An arginine on one of the target's helices stands out at this binding site, offering a positive charge next to a patch of small polar and nonpolar side chains. The target is a MarR family transcriptional regulator from Lactobacillus, and the binder is a helical minibinder of 92 residues. All structures and effects on binding described here are computed, and none has been measured.

Target sequence: MMDLGLRVKKINDLMAKRGNYELKKLGLTFSQFHSLVYLEKCAGQQAPLKQLEKHFEVAQTTMAGIVGRLEGKGYVRSHLAERDKRVKIVCLTDEGRQICASAKKGMHKLQEKVEQLYSRQELSQLEKYLDRLYELLAEENREACEEKR

Starting binder sequence: SPSNFAENDKEIRSLVKELYKILEEDEFEDENVIKRLSEIVDRVLELLKQGASSPVVQEFKYALEEIAEVDNPEVKEKGEKALEELRKYFGV

Structure prediction before any mutation:
Amino acid sequence: MMDLGLRVKKINDLMAKRGNYELKKLGLTFSQFHSLVYLEKCAGQQAPLKQLEKHFEVAQTTMAGIVGRLEGKGYVRSHLAERDKRVKIVCLTDEGRQICASAKKGMHKLQEKVEQLYSRQELSQLEKYLDRLYELLAEENREACEEKR
Amino acid sequence: SPSNFAENDKEIRSLVKELYKILEEDEFEDENVIKRLSEIVDRVLELLKQGASSPVVQEFKYALEEIAEVDNPEVKEKGEKALEELRKYFGV
């Protein structure tokens, strides 16, 4: 029997590959799309660059690179905070909102196909199984991180 | 060793920063630019094989995704092949 971790990795790899295919039609990378989704959920559809760095767990230069690519496409814009000129604020544009909505629509096609595999009850149970597994692994990793400190 | 990872992480992050600068300048008609990008990608892969932290591997993956988006067949192919190698070797 294939190990559970290997099954999850293979499924995740295939979902990512399909998702990247859908995003490629719109000229977006996976990191660009997730940055737009995050900004859309932030208050005022904007966030300090440092907040993005922390959320995505990447170095400043990497996050600035992703933001720079998004700025070049017109999906975000940046300005310095009035209260602190050392703080760069990244804001979602109207075009950014529109492309994010288009990308979400493309991604929903796969979700619809997955939902056709199962009854509503089966999907609910699958979600419960996955949630329980997630909680166990999140706790195990938090404990390992604390021990490493 | 942890100190070796720290040195490799620092060099990789510097190289990734240069990759983003190359992507921003978007001068892929110049063969020297393509050559430099290719050298950086190969060097980062080499450093990753020596050892690097998980966040740095992910940061390089993000840069490769951008490279694979470039509208230049040679650059796009380099990014795609490096992503495949990253997936096979590092499981990402």

In the starting model, the binder's third helix supplies most of the contacts. Its Glu66 forms a salt bridge with that arginine, target Arg69, and its Glu59, Tyr62, Glu65 and Glu69 also meet the target. The first helix rests on the stretch from target Ala59 to Arg69, and Glu80 in the fourth pairs with target Lys24. Every swap is made in the binder, on the best design so far.

The mutant combining Pro55→Ser, Glu66→Arg and Glu69→Asp, all in the third helix, underperforms the starting design by a wide margin in silico. It yields no reliable model of the complex. Before the swaps, Pro55 only grazes target Glu57, Glu69 pairs with target Lys73, and Glu66 hydrogen bonds to target Thr29 and Gln32 besides bridging to Arg69. Placing one arginine opposite another is a plausible cause, though the swaps are not tested separately here.

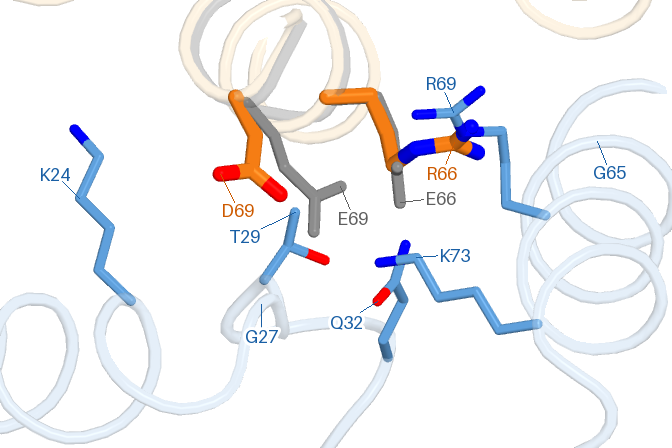
Glu66→Arg and Glu69→Asp are overlaid on the earlier design's pose near target Thr29, Gln32, Arg69 and Lys73, with old side chains in gray, new ones in orange and target residues in blue. In every panel, a dashed line is a polar contact in that particular model; the text counts only contacts that most of the models share.

With Arg13→Tyr, Tyr62→His and Glu65→Lys, the binder again underperforms heavily in silico, and its placement on the target becomes uncertain. Arg13, in the first helix, originally lies against target Ala59, while Tyr62 covers target Ser31, Val58 and Ile66, and Glu65 touches target Thr29. A more polar ring at 62 or the reversed charge at 65 could each disturb this surface.

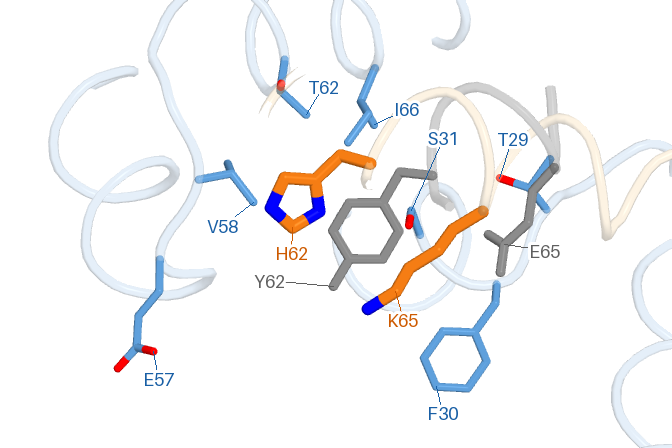
Tyr62→His and Glu65→Lys are shown with target Thr29, Ser31, Val58 and Ile66.

Tyr20→Glu, made alone in the first helix, strongly underperforms in silico. The tyrosine ring lies across target Thr62 and Gly65, whereas the mutant has no dependable docked arrangement. Glycine leaves a flat spot on a helix that a neighboring side chain can cover. A carboxylate there would probably shed water without finding a compensating charge.

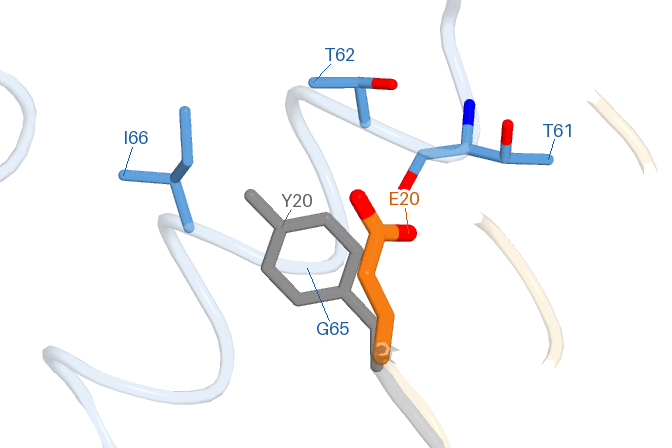
Tyr20→Glu is overlaid on the earlier design's pose beside target Thr61, Thr62 and Gly65.

The Tyr20→Met mutant outperforms the starting design in silico and becomes the best design so far. Methionine keeps the contacts with target Thr62 and Gly65 and extends to Thr61, suggesting that a flexible nonpolar chain follows this shallow surface better than a rigid ring. The third helix adjusts too. Binder Glu65 gains a hydrogen bond to the backbone of target Ser31, and Glu66 bonds to Ser31 and touches target Ile66. Meanwhile, Glu59 stops packing against target Ala59, and Tyr62 leaves target Ile66.

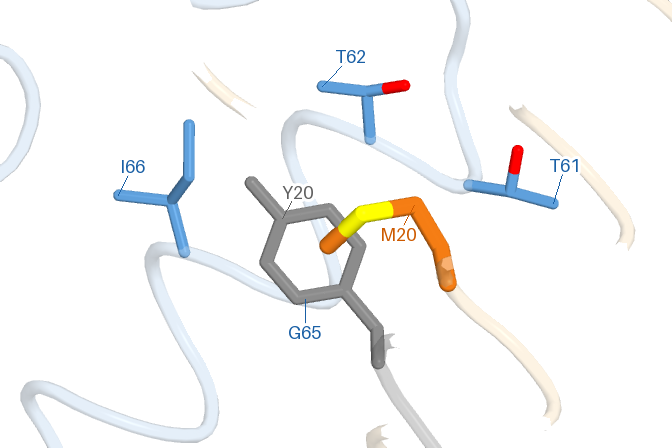
Tyr20→Met is shown with target Thr61, Thr62, Gly65 and Ile66.

Glu69→Asp together with Arg87→His outperforms the Met20 design in silico, and both swaps are carried forward. Like the glutamate it replaces, Asp69 touches target Thr29, hydrogen bonds to Gln32 and forms salt bridges with Arg69 and Lys73. It also packs against target Arg69 and adds a backbone hydrogen bond with it. In the fourth helix, His87 touches and hydrogen bonds to target Asp13, where Arg87 had no stable partner. Either swap could supply the gain. The result also makes Asp69 an unlikely sole cause of the first mutant's decline.

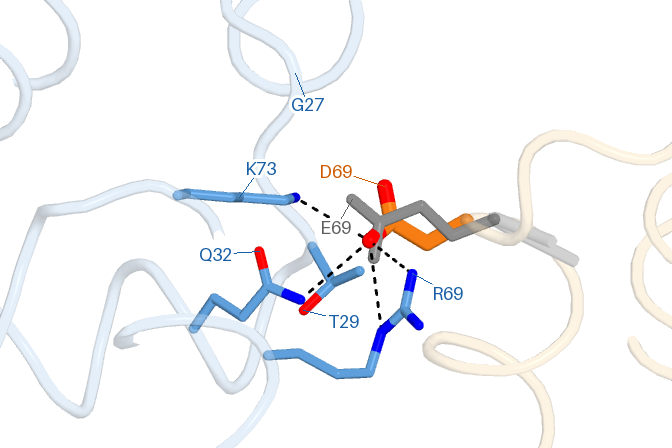
Glu69→Asp is shown with target Thr29, Gln32, Arg69 and Lys73.

Glu77→Ala performs about level with the best design so far in silico and is not kept. Neither side chain at this fourth-helix position makes lasting contact with the target, which fits the small effect of removing the charge.

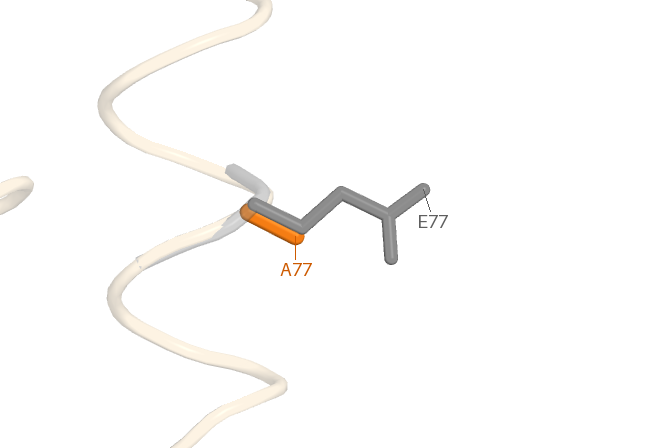
Glu77→Ala is shown with no target residue near enough to draw.

Lys35→Glu, in the second helix, likewise leaves performance in silico essentially unchanged, and Lys35 stays. Both residues sit clear of the target, so even a charge reversal appears to be tolerated here.

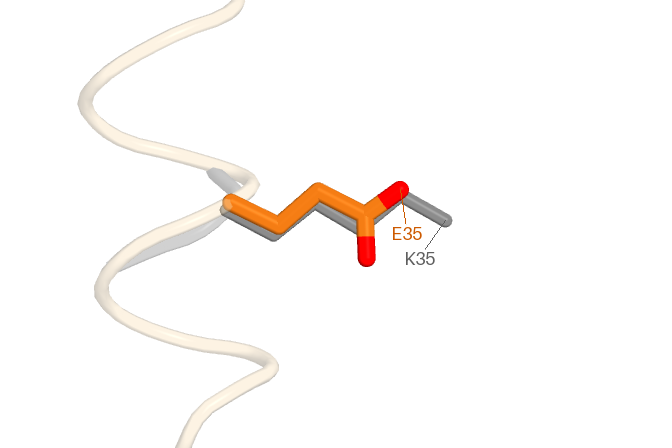
Lys35→Glu is shown without target residues, since none lies close by.

The mutant carrying Tyr62→Thr, Glu65→Leu and Glu80→Arg underperforms the best design so far in silico. Tyrosine at 62 covers target Phe30, Ser31 and Val58, but the short threonine only brushes target Ser31 and Thr62. Leu65 hardly reaches target Thr29, and Arg80 replaces the salt bridge to target Lys24 with a nearby like charge. Binder Glu59 also loses its hold on target Val58, Ala59 and Thr62. New contacts, from binder Leu23 and Asp26 to target Arg69 and from Glu24 to target Ala64, apparently do not offset these losses.

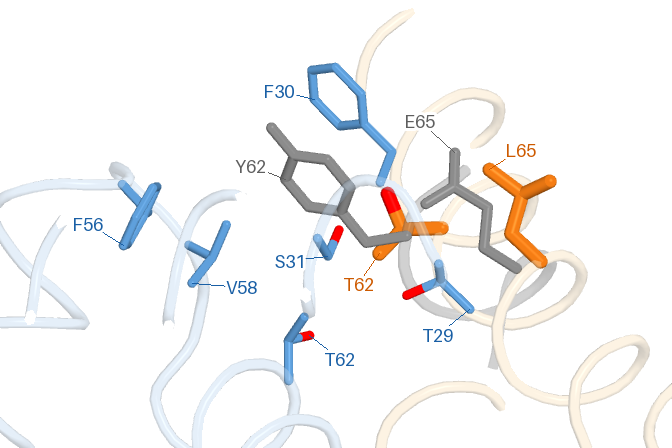
Tyr62→Thr and Glu65→Leu are shown with target Thr29, Phe30, Ser31, Val58 and Thr62.

Pairing Asn32→Ala with Val70→Asp gives a mutant that underperforms in silico. Position 32, in the second helix, is away from the target in both designs. In the loop after the third helix, Val70 only skims target Arg69, while Asp70 forms a salt bridge with it and binder Asp69 stops packing against it. The neighboring acids may compete for the arginine, or the swap at 32 may affect the binder's own structure. An added salt bridge does not guarantee better predicted binding.

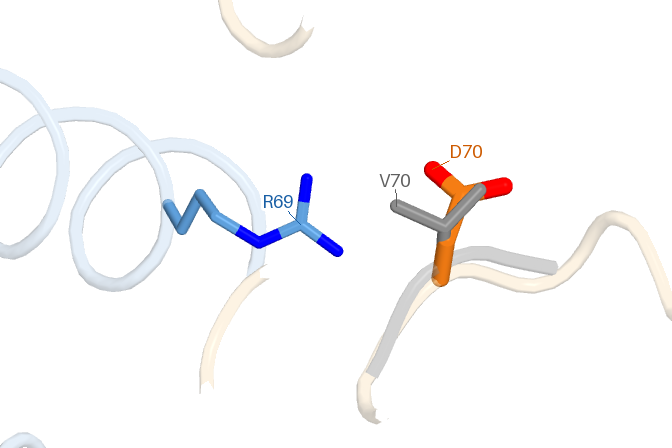
Val70→Asp is shown beside target Arg69.

Lys17→Asp, Glu59→Lys and Glu65→Leu together underperform severely in silico. No trustworthy pose emerges, so only the original contacts can be read. Lys17, in the first helix, rests on target Thr61, and Glu65 on target Thr29. Glu59 packs against target Val58 and Thr62 and hydrogen bonds to Thr62 and the backbone of Ala59. Lysine cannot accept hydrogen bonds as a carboxylate does, making the swap at 59 a reasonable suspect, although it is not isolated.

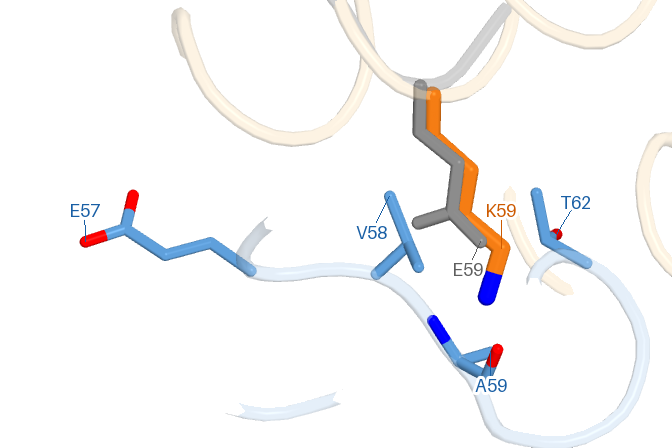
Glu59→Lys is overlaid on the earlier design's pose near target Val58, Ala59 and Thr62.

A mutant with Asn4→Gln, Ser14→Ala and Tyr62→Met outperforms the best design so far in silico and takes its place. Positions 4 and 14, in the first helix, make no persistent target contact before or after. Met62 retains the tyrosine's packing against target Ser31 and Val58 but gives up Phe30. A hydrogen bond to target Ser31 passes from binder Glu66 to Glu65. Methionine may fit more easily here, but glutamine and alanine also tend to favor helices, so the credit belongs to the set.

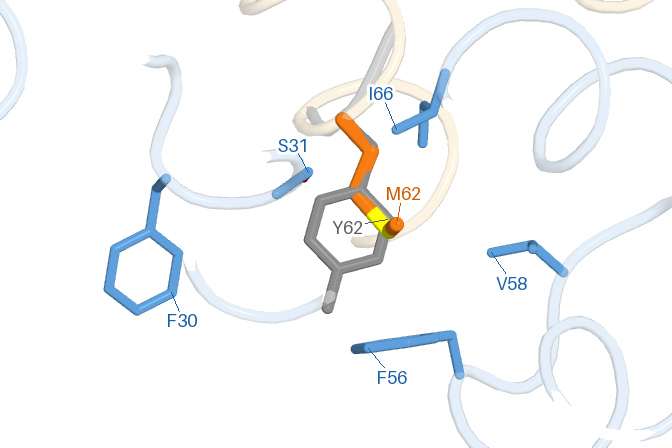
Tyr62→Met is shown with target Phe30, Ser31, Val58 and Ile66.

On this new background, Asp69→Thr underperforms in silico. Threonine still hydrogen bonds to target Arg69, but the salt bridges to Arg69 and Lys73 disappear, along with the contacts to target Thr29 and Gln32. Extra packing by binder Pro55, Met62 and Glu65, against target Glu57, Ile66 and Phe30 respectively, does not make up the difference. Since both glutamate and aspartate engage this basic pair, the negative charge seems to be what threonine lacks.

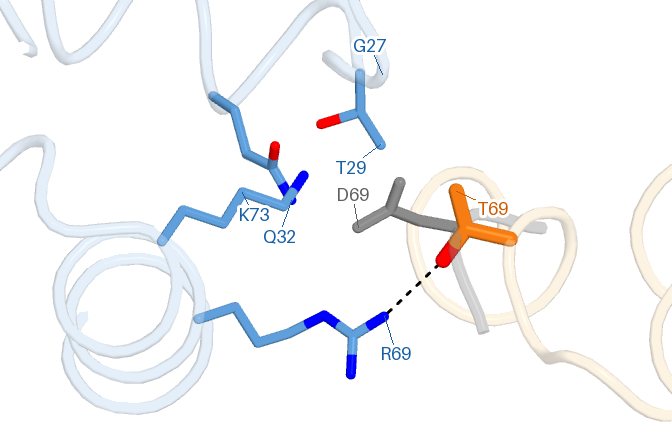
Asp69→Thr is shown with target Thr29, Gln32, Arg69 and Lys73.

Combining Glu65→Arg with Val70→Ala produces a mutant that greatly underperforms in silico. Glu65 touches target Thr29 and hydrogen bonds to Ser31, including its backbone, whereas Arg65 merely lies against target Phe30. Position 70 remains in marginal contact with target Arg69, and binder Gly91 gains a backbone hydrogen bond with target Lys9. The lost bonds at Ser31 are the likelier explanation, though a contribution from Ala70 cannot be excluded.

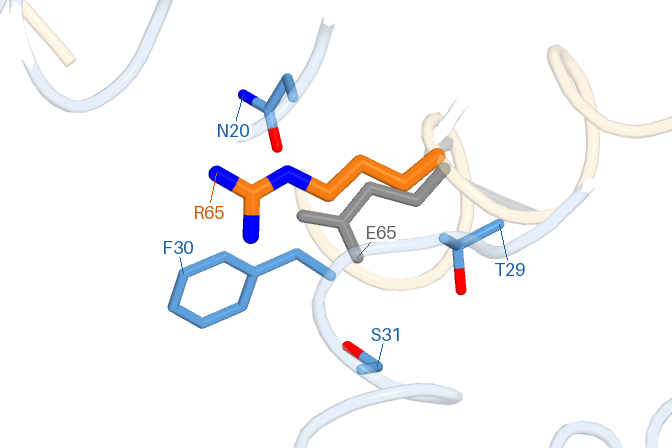
Glu65→Arg is shown with target Thr29, Phe30 and Ser31.

Glu66→Asp keeps the charge yet underperforms by a large margin in silico. The glutamate hydrogen bonds to target Thr29 and Gln32, packs against Gln32, Ile66 and Arg69, and forms a salt bridge with Arg69. Aspartate retains only the packing against the arginine. Being one methylene shorter, it probably cannot bring its carboxylate to these partners, even though the same shortening is accommodated at binder position 69.

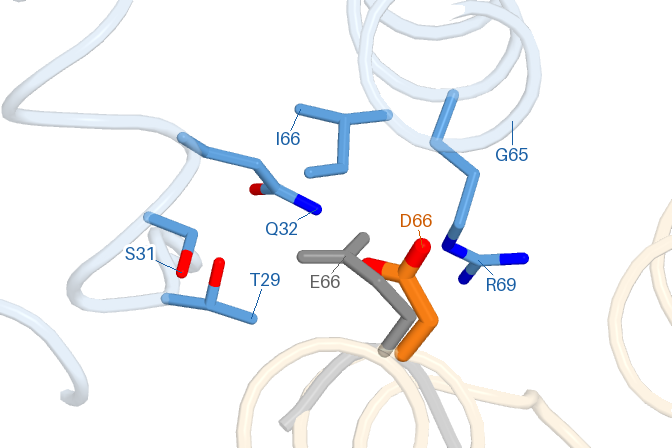
Glu66→Asp is shown with target Thr29, Gln32, Ile66 and Arg69.

Met20→Ser with Glu66→Val also underperforms drastically in silico, with no credible bound pose. Serine is probably too small to cover target Thr61, Thr62 and Gly65 as methionine does, and valine can make neither the hydrogen bonds nor the salt bridge of Glu66. The swaps affect different helices, and their effects cannot be separated.

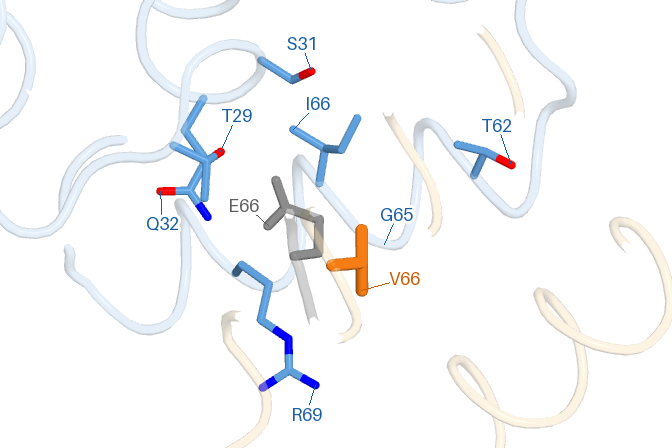
Glu66→Val is shown with target Thr29, Gln32, Ile66 and Arg69.

The Glu66→Leu and Glu80→Asp mutant markedly underperforms the best design so far in silico. Leucine packs against target Gly65, Ile66 and Arg69 but makes none of the glutamate's polar interactions. The shorter Asp80 scarcely reaches target Lys24, and that salt bridge is lost too. Binder Met62 gains contact with target Ile66, while Lys17 and Met20 slip off target Thr61 and Gly65 respectively. The added nonpolar contact appears to be a poor trade.

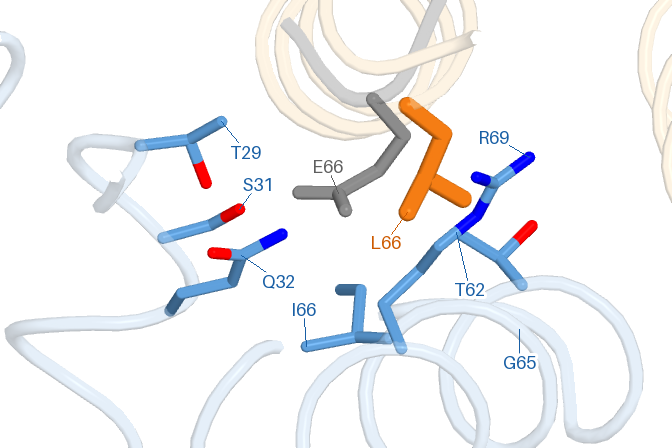
Glu66→Leu is shown with target Thr29, Gln32, Gly65, Ile66 and Arg69.

On its own, Glu66→Phe underperforms sharply in silico. The ring lies against target Gly65 and Arg69, and binder Met62 again picks up target Ile66, but the bonds to target Thr29 and Gln32 and the salt bridge are gone. Taken with the aspartate result, this suggests that position 66 needs both a carboxylate and the length to deliver it.

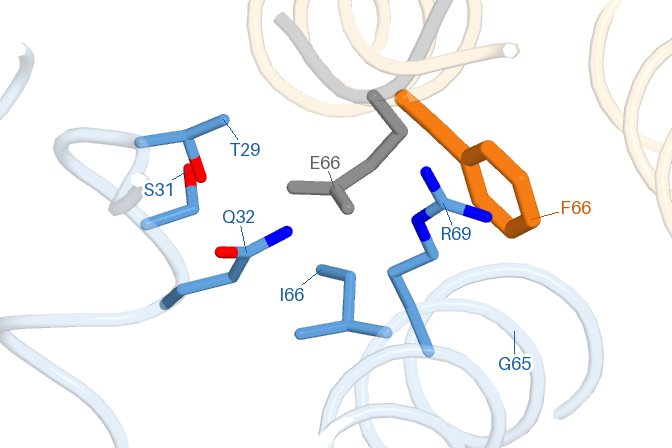
Glu66→Phe is shown with target Thr29, Gln32, Gly65 and Arg69.

The best design overall carries Asn4→Gln, Ser14→Ala, Tyr20→Met, Tyr62→Met, Glu69→Asp and Arg87→His. It far outperforms the starting design in silico, and its interface is predicted with confidence. The contact between binder His87 and target Asp13 is not a steady feature of this model.

Final binder sequence: SPSQFAENDKEIRALVKELMKILEEDEFEDENVIKRLSEIVDRVLELLKQGASSPVVQEFKMALEEIADVDNPEVKEKGEKALEELHKYFGV

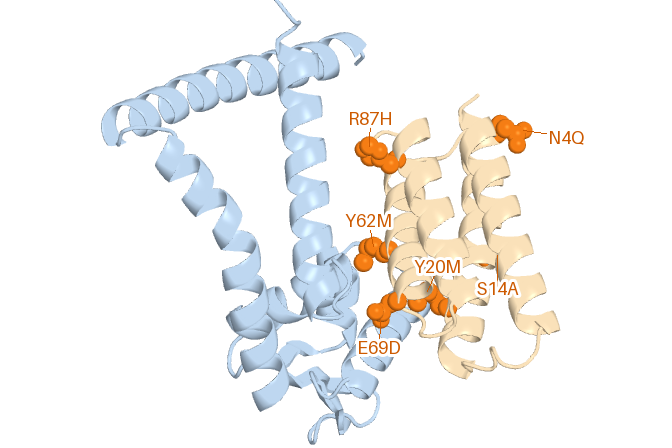
The final complex is shown with the target in pale blue, the binder in pale orange and the side chains that differ from the start as orange spheres.

For this target, the predictions favor a binder whose third helix presents acids at the right distances. The clearest preferences are glutamate at 66, reaching target Thr29, Gln32 and Arg69, and an acid at 69, aspartate in the best design, pairing with target Arg69 and Lys73. Glu59 at target Ala59 and Thr62, Glu65 at target Ser31, and Glu80 at target Lys24 also appear worth keeping, although each is changed only alongside other swaps. Flexible nonpolar side chains complete the modelled interface: methionine at 20 over target Thr61, Thr62 and Gly65, with binder Lys17 resting nearby, and, less certainly, methionine at 62 against target Ser31 and Val58.

The predictions disfavor an acid at binder position 20, a shorter or nonpolar residue at 66, and loss of the charge at 69. Mutants that include positive charges at 59, 65, 66 or 80, small polar residues at 20 or 62, or an extra acid at 70 also fare worse, though individual blame there is less certain.